Scientist: The target is bacterial aspartate 1-decarboxylase, and the binder is a 77-residue minibinder.

Target sequence: MLREMLGGKIHSATLTETRLDYEGSCAVDRDLLDAAGIAVYERVHIYNINNGNRLDTYAIPAKRGSGKIGLNGAAARLGQAGDKVIIASYVQISDEELPKHRCKVVLVDGRNRVTKLISHKSERPK

Starting binder: GLPDEFEIDVEEFFRAAESGDRSALVEQYYRLEVIGNADSADAALERAEDEENDEEDREYYRRLARAYLLARRLARQ

Predicted structure:
Amino acid sequence: MLREMLGGKIHSATLTETRLDYEGSCAVDRDLLDAAGIAVYERVHIYNINNGNRLDTYAIPAKRGSGKIGLNGAAARLGQAGDKVIIASYVQISDEELPKHRCKVVLVDGRNRVTKLISHKSERPK
Amino acid sequence: GLPDEFEIDVEEFFRAAESGDRSALVEQYYRLEVIGNADSADAALERAEDEENDEEDREYYRRLARAYLLARRLARQ
């Protein structure tokens, strides 16, 4: 049986730009993607803390160390620069894989620099 | 074996490096290795020297590079 489990998350990141006339995607500083274990072109879910909007798209890289996080295309309608967002990726994990699965949670400051990395092992239901 | 839950607090990592707390620094480096997110000192130095980054961001990366370099050296002893 497969379960959809949290793979990685970037928590309370600051949206730095929106580009309405660009192909739909979420641009993320590649260092943040790496820290969260999110691959380039991986499907991501974006939860906007400021306005409650939710969307999914795919991740594209922004310059490492830039702190860039951008919503492109139709996604740009769902936030504005300065909004706080959660960027999450989910993975399909089998029962056999579940005891070894770890998620990665990345906390950032207002400049989108990493302040904390958290690793959790998955737990089976009781 | 691997710990079930742990964290790496970047400010604690910086303080360990700056105060010379060897055991704390090595412990933070071990945690980074366990999760496979260990970054290289060279990458942090590159960002610290990138003039497109503002001074506050460059200082963050200098502190990060210093901590990585010291931790890696101690862990290899």
């Amino acid at each position: 049986m497969l379960r959809e489990m949290l793979g990685g998350k970037i928590h309370s990141a600051t949206l730095t730009e929106t580009r309405l006339d660009y192909e739909g995607s979420c641009a993320v500083d590649r260092d943040l993607l790496d820290a969260a274990g999110i691959a380039v072109y991986e499907r991501v879910h974006i939860y906007n803390i400021n306005n409650g909007n939710r969307l999914d798209t795919y991740a594209i890289p922004a310059k490492r160390g830039s702190g860039k996080i951008g919503l492109n295309g139709a996604a740009a309608r769902l936030g504005q620069a300065g909004d706080k967002v959660i960027i999450a990726s989910y993975v399909q994990i089998s029962d056999e894989e579940l005891p070894k699965h770890r998620c990665k949670v990345v906390l950032v400051d207002g400049r989108n620099r990493v302040t904390k990395l958290i690793s959790h092992k998955s737990e089976r239901p009781k | 074996g691997l710990p079930d839950e742990f964290e790496i607090d970047v400010e604690e990592f910086f303080r360990a490096a700056e105060s010379g707390d060897r055991s704390a620094l090595v412990e933070q480096y071990y945690r980074l290795e366990v999760i496979g997110n260990a970054d290289s000192a060279d990458a942090a130095l590159e960002r610290a020297e990138d003039e497109e980054n503002d001074e506050e961001d460059r200082e963050y990366y200098r502190r990060l590079a210093r901590a990585y370099l010291l931790a890696r050296r101690l862990a290899r002893q």

What is the site like?

Colleague: The binder's strand pairs with the target's T115 to K121 strand, while acidic binder residues meet target K63, R111 and R113. All structures and effects on binding here are computed from a model's assessment of the interface, not measured.

Scientist: With the starting binder as our template, what do the substitutions F6→P, V10→F and I35→R do?

Colleague: F6 pairs with target S119, V10 touches target V114 and T115, and I35 contacts target K104 and L117. The mutant scores below the template. F10 adds target L117 and R35 reaches target A35, but P6 loses the pairing, probably because proline has no backbone NH.

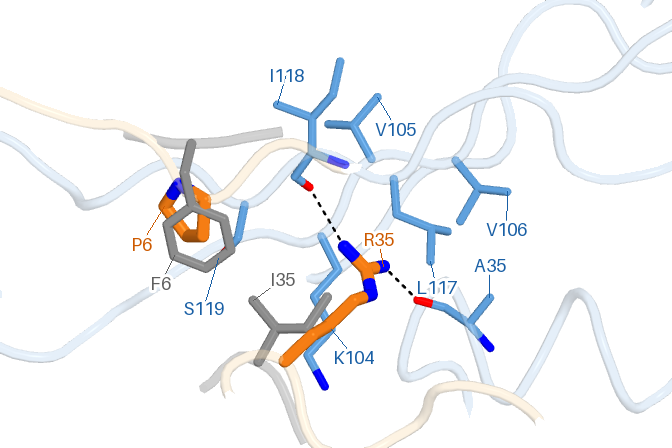
I35→R and F6→P near target A35, K104, L117 and S119, with old side chains gray, new ones orange and target residues blue. The close-ups each come from a single predicted structure, whose polar contacts are dashed; only those that persist from model to model count as bonds in the text.

Scientist: What about E5→T with I8→V?

Colleague: E5 rests against target H120, and I8 pairs with and leans on target L117. Predicted binding is much stronger, so this becomes the template. T5 adds a hydrogen bond to H120, while V8 keeps only the backbone pairing. That new bond and threonine's preference for strands may help, though neither substitution is isolated.

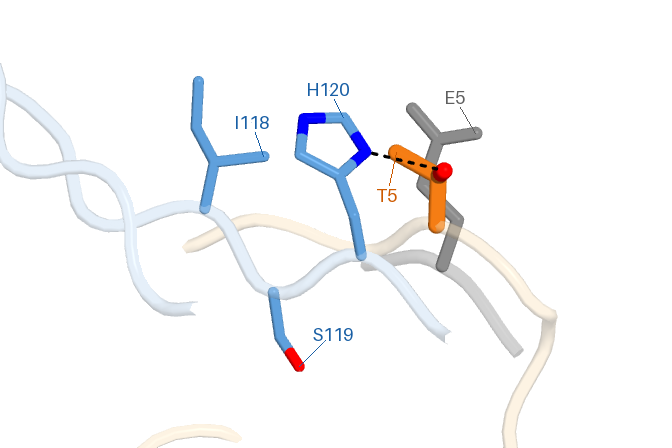
E5→T beside target I118, S119 and H120.

Scientist: And V10→I with I35→V?

Colleague: V10 sits against target V114 and T115; I35 touches target L117 and K104, hydrogen-bonding to the latter through its backbone. The modelled interaction gets weaker. I10 keeps its contacts, but V35 loses K104, the likelier cost.

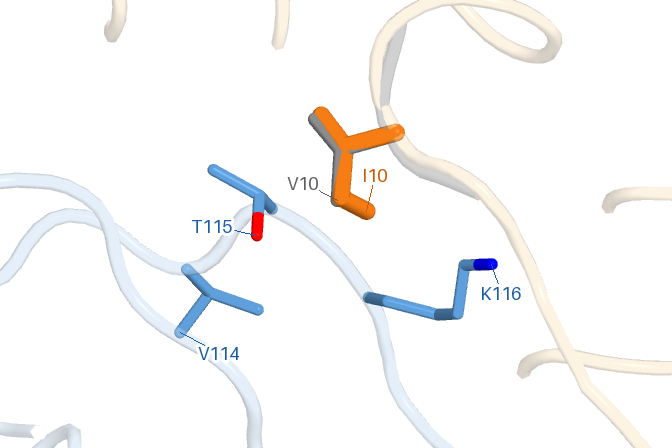
V10→I beside target V114, T115 and K116.

Scientist: Suppose V10→I comes with S19→R and D39→G.

Colleague: V10 has those same partners, while S19 and D39 have no stable ones. This mutant scores above the template and replaces it. Contacts at the substituted positions are unchanged, but binder L2, G36 and N37 gain contacts with target R102, K104 and D34, respectively. Glycine may let its loop settle closer, although credit belongs to the set.

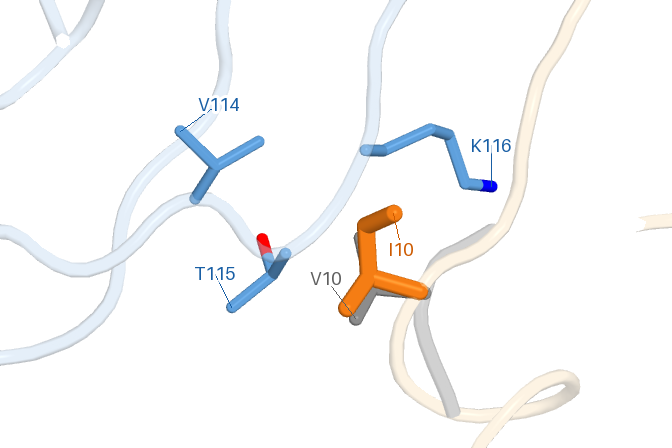
V10→I with target V114, T115 and K116.

Scientist: How do V8→L, I10→Q and Y60→W fare?

Colleague: V8 pairs with target L117, I10 touches target V114 and T115, and Y60 lies against target R113. Together they are predicted to be very damaging. Those contacts survive, but binder G36 and N37 lose theirs. Perhaps the altered side chains shift the binder's seating.

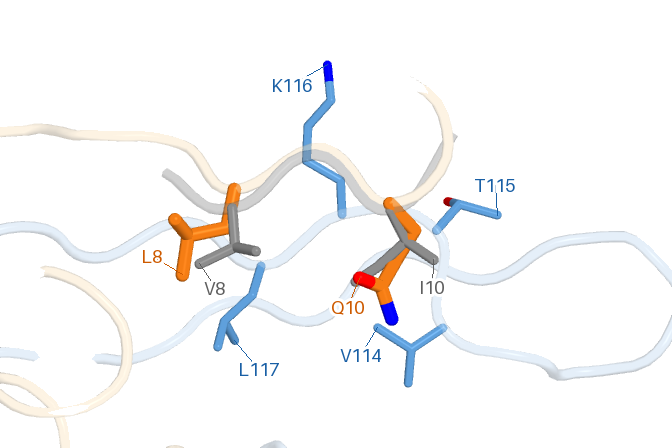
I10→Q and V8→L along target V114 to L117.

Scientist: What happens with D9→E, D57→E and Y60→W?

Colleague: D9 grazes target T115 and K116, D57 forms salt bridges with target R111 and R113, and Y60 also meets R113. The mutant scores far below the template, with no reliable binding position. Charges are preserved, so side-chain size may be the problem.

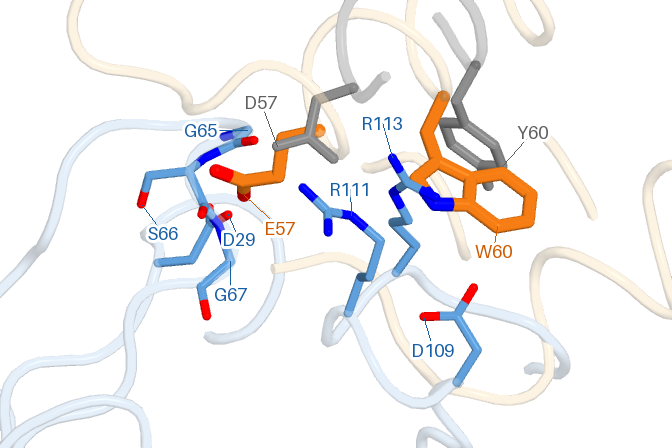
D57→E and Y60→W, overlaid on the template's pose, near target R111 and R113.

Scientist: And D9→E with E11→K and Y60→T?

Colleague: D9 has only that glancing contact, E11 touches target T115, and Y60 rests on target R113. Predicted binding is far weaker, and the placement is uncertain. Adding lysine near a basic surface and removing an aromatic ring could both hurt.

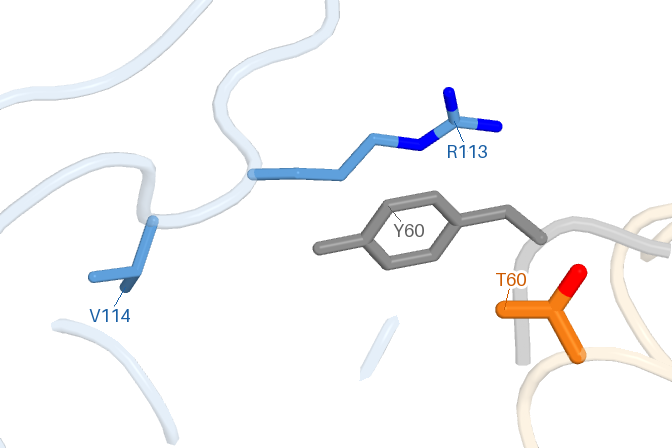
Y60→T, overlaid on the template's pose, near target R113 and V114.

Scientist: Take F6→Y, V8→A and R47→K.

Colleague: F6 and V8 pair with target S119 and L117; R47 bridges to target D31 and touches target R64 and G65. The modelled interaction gets much weaker, leaving no dependable pose. Alanine may destabilize the strand, and lysine may not replace arginine's broad charged group.

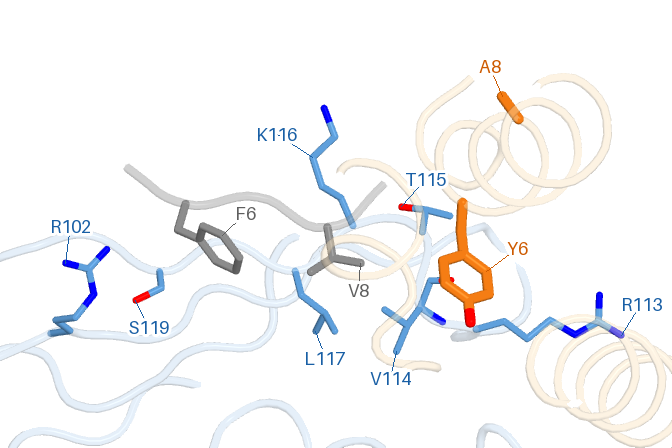
F6→Y and V8→A, overlaid on the template's pose, near target R102, L117 and S119.

Scientist: What do G36→D and Y61→H do?

Colleague: G36's backbone hydrogen-bonds to target K104, and Y61 covers target G65. This pair scores far below the template. D36 touches target L117 instead, H61 hardly reaches G65, and binder N37 loses its bond to target A35. The loop may need glycine's flexibility.

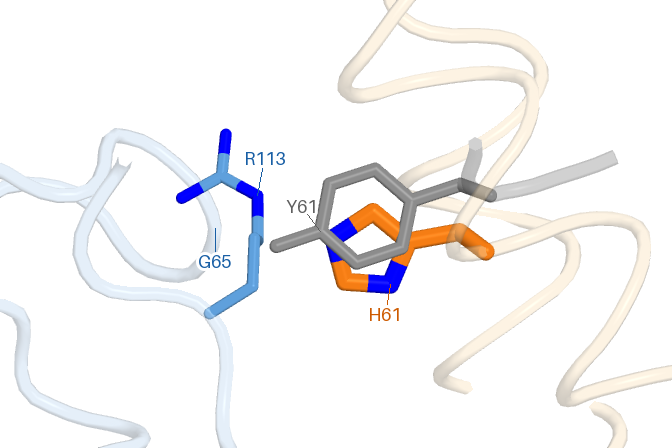
Y61→H near target G65 and R113.

Scientist: And G36→D with L69→R?

Colleague: G36 holds target K104, while L69 has no lasting target contact. Predicted binding is weaker. R69 also stays clear, D36 only brushes K104, and binder N37 loses target D34 and A35. The repeated loop disturbance suggests aspartate fits poorly despite the nearby positive charge.

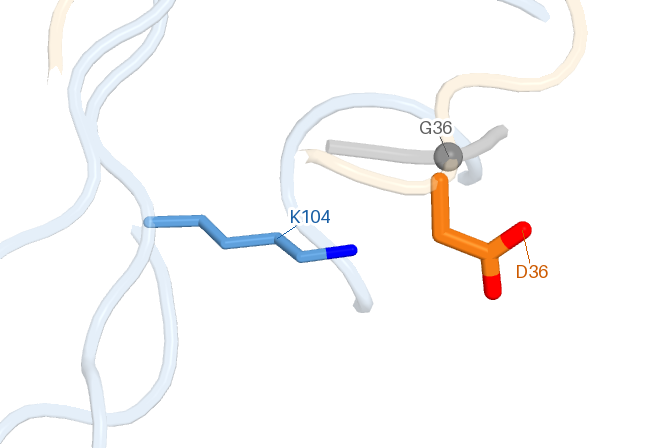
G36→D beside target K104.

Scientist: How about T5→E, I35→F and D57→T?

Colleague: T5 bonds to target H120, I35 contacts target K104 and L117, and D57 bridges target R111 and R113. The combination is predicted to be severely damaging. No trustworthy pose emerges, but losing threonine's hydrogen bond and aspartate's charge are plausible costs.

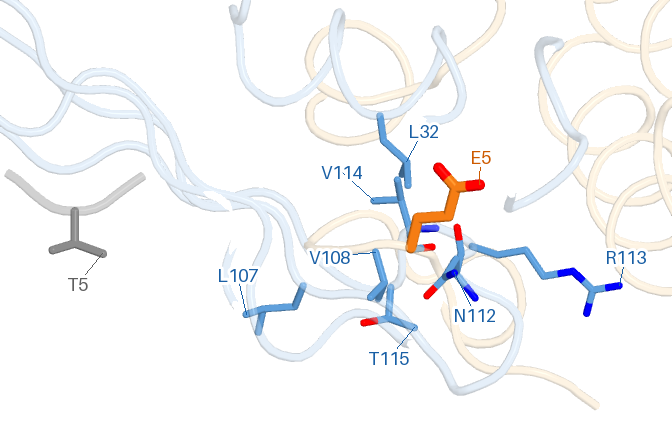
The T5→E mutant, overlaid on the template's pose, with target R113, V114 and T115.

Scientist: What follows from P3→I, E52→R and Y61→K?

Colleague: P3's backbone bonds to target R102, E52 touches target K63, and Y61 covers target G65. The mutant scores far below the template. I3 keeps its bond and K61 adds one to G65, but R52 puts positive charge beside K63. Repulsion may contribute, along with contacts lost by binder L2, G36 and N37.

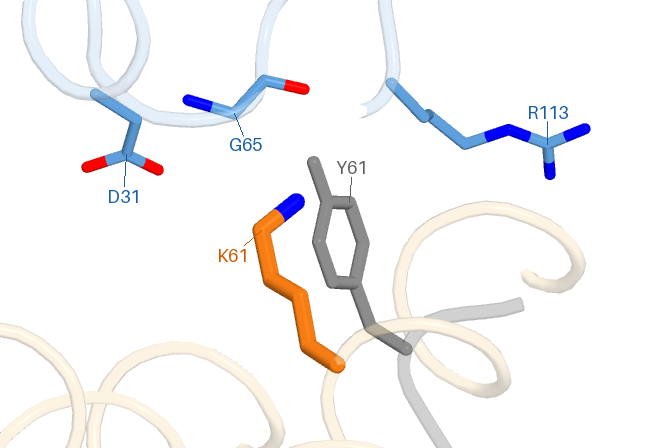
Y61→K near target D31, G65 and R113.

Scientist: Consider D4→K, D9→E and I35→K.

Colleague: D4 makes backbone bonds to target R102 and K121, near the like-charged target E123. D9 skims target T115 and K116, and I35 contacts target K104 and L117. The modelled interaction gets far weaker. K4 and E9 gain salt bridges with E123 and K116, yet binder G36 and N37 lose their contacts. Lysine at 35, next to K104, may unsettle that loop.

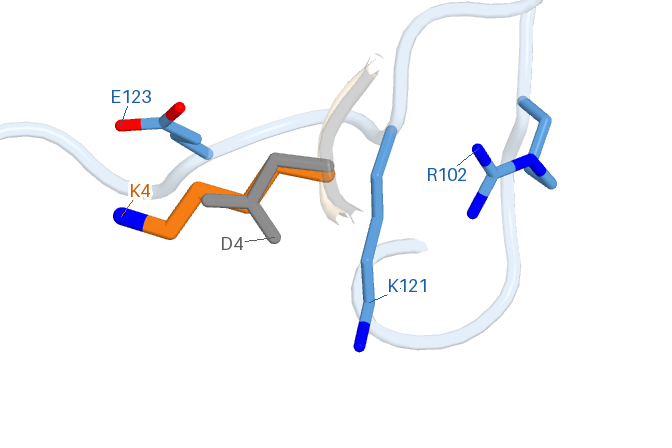
D4→K near target R102, K121 and E123.

Scientist: What about R47→E with E56→Y?

Colleague: R47 forms a salt bridge with target D31, and E56 with target R111. Predicted binding is much weaker. E47 still touches target R64 and Y56 touches R111, but both bridges disappear, a likely part of the cost.

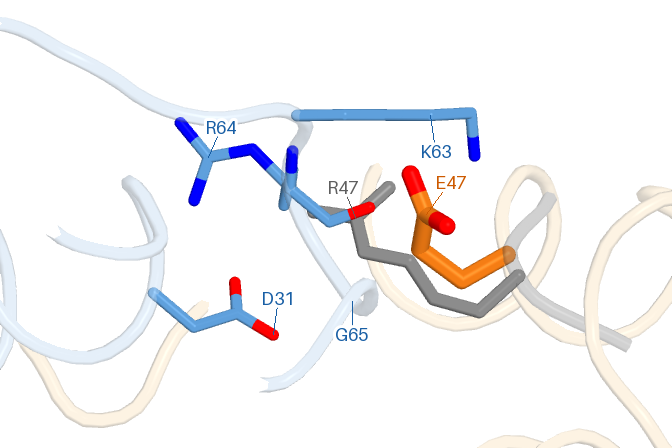
R47→E near target D31, K63, R64 and G65.

Scientist: And E11→S with Y60→L?

Colleague: E11 leans on target T115, and Y60 on target R113. These are predicted to be very damaging. S11 loses its contact and L60 scarcely reaches R113, suggesting the replacements are too short.

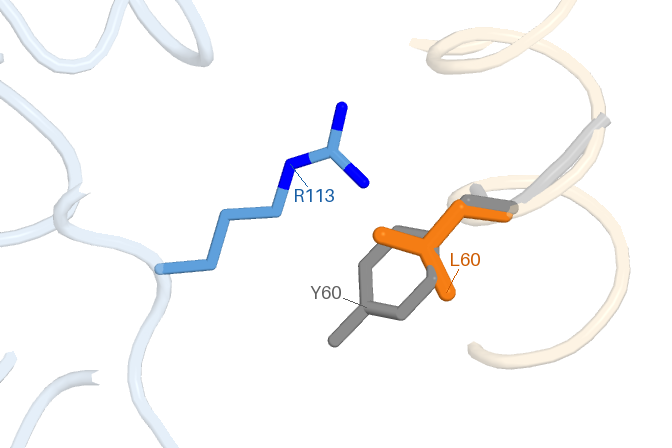
Y60→L beside target R113, with the template overlaid on the mutant's pose.

Scientist: How do T5→E, R47→E and N53→Y compare?

Colleague: T5 and N53 hydrogen-bond to target H120 and K63, respectively, and R47 bridges to target D31. The mutant scores far below the template and cannot be placed confidently. Turning D31's positive partner negative is one plausible cause.

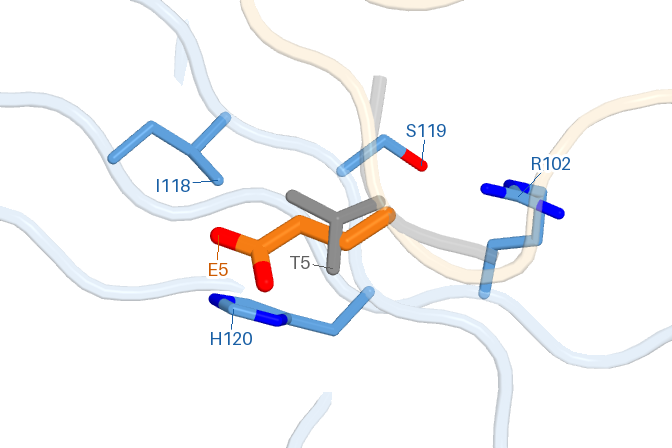
T5→E with target R102, I118, S119 and H120.

Scientist: Suppose we have I10→V, E11→A and Y60→F.

Colleague: I10 touches target V114 and T115, E11 also meets T115, and Y60 lies on target R113. Predicted binding is far weaker. V10 and F60 keep their contacts, A11 nearly loses T115, and binder G36 and N37 lose hydrogen bonds. The local changes hardly explain so large a drop.

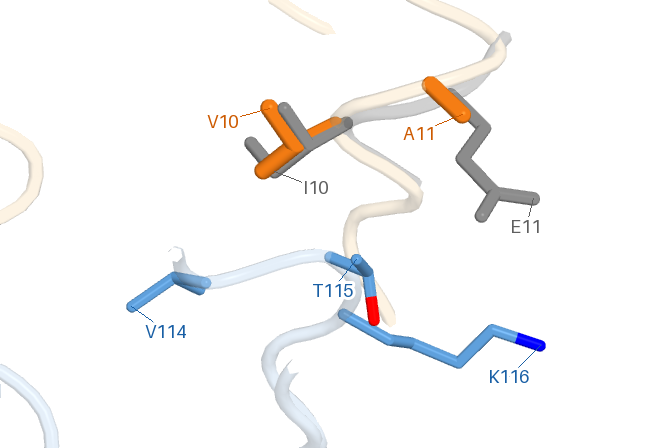
I10→V and E11→A beside target V114, T115 and K116.

Scientist: What about F6→W, N53→Y and E56→F?

Colleague: F6 pairs with target S119, N53 bonds to target K63, and E56 bridges to target R111. The modelled interaction gets much weaker. W6 stays paired and Y53 contacts target K63 to G65, but F56 leaves R111, and binder I35 and G36 lose their bonds to target K104. Those losses probably outweigh the added packing.

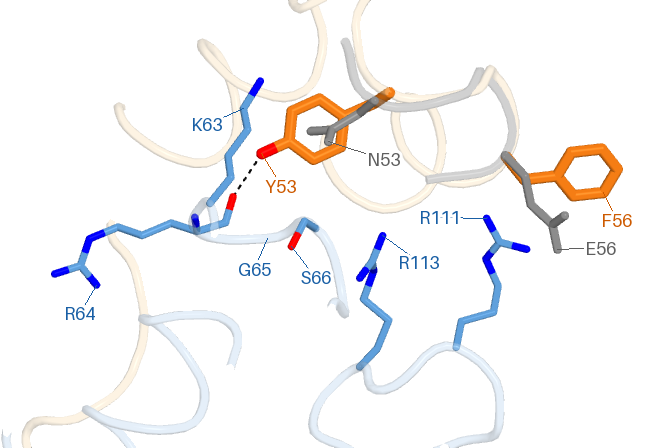
N53→Y and E56→F near target K63, R64, G65 and R111.

Scientist: Which design is best overall?

Colleague: The template carrying E5→T, I8→V, V10→I, S19→R and D39→G, which scores far above the start and has a confidently predicted interface.

Its sequence: GLPDTFEVDIEEFFRAAERGDRSALVEQYYRLEVIGNAGSADAALERAEDEENDEEDREYYRRLARAYLLARRLARQ

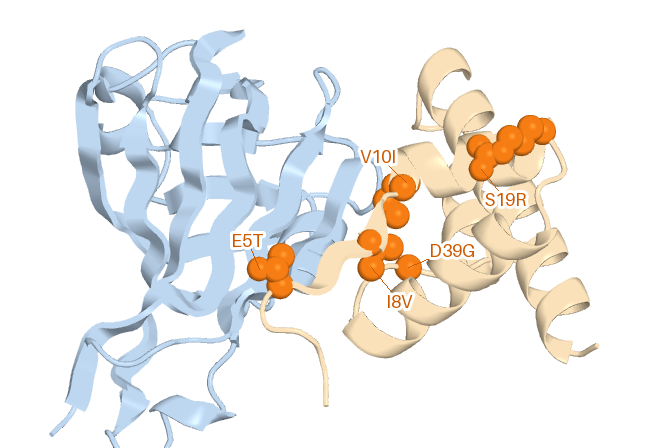
The final complex, with the target pale blue, the binder pale orange and side chains differing from the start as orange spheres.

Scientist: So what does this target want from a binder?

Colleague: The predictions favor backbone pairing through binder D4, F6, V8 and I10, with threonine at 5 for target H120 and branched hydrophobic side chains at 8 and 10. They favor isoleucine at 35 and glycine at 36 holding target K104, with binder N37 against target D34 and A35. Acids at binder 50, 54, 56 and 57 complement target K63, R111 and R113, arginine at 47 meets target D31, and tyrosines at 60 and 61 cover target R113 and G65.

They disfavor proline in the strand, aspartate at 36, shorter side chains at 11 and 60, and removing or reversing matched charges, though all these lessons come from combined substitutions. Above all, they favor preserving the contacts of binder 35 to 37 over adding new ones elsewhere.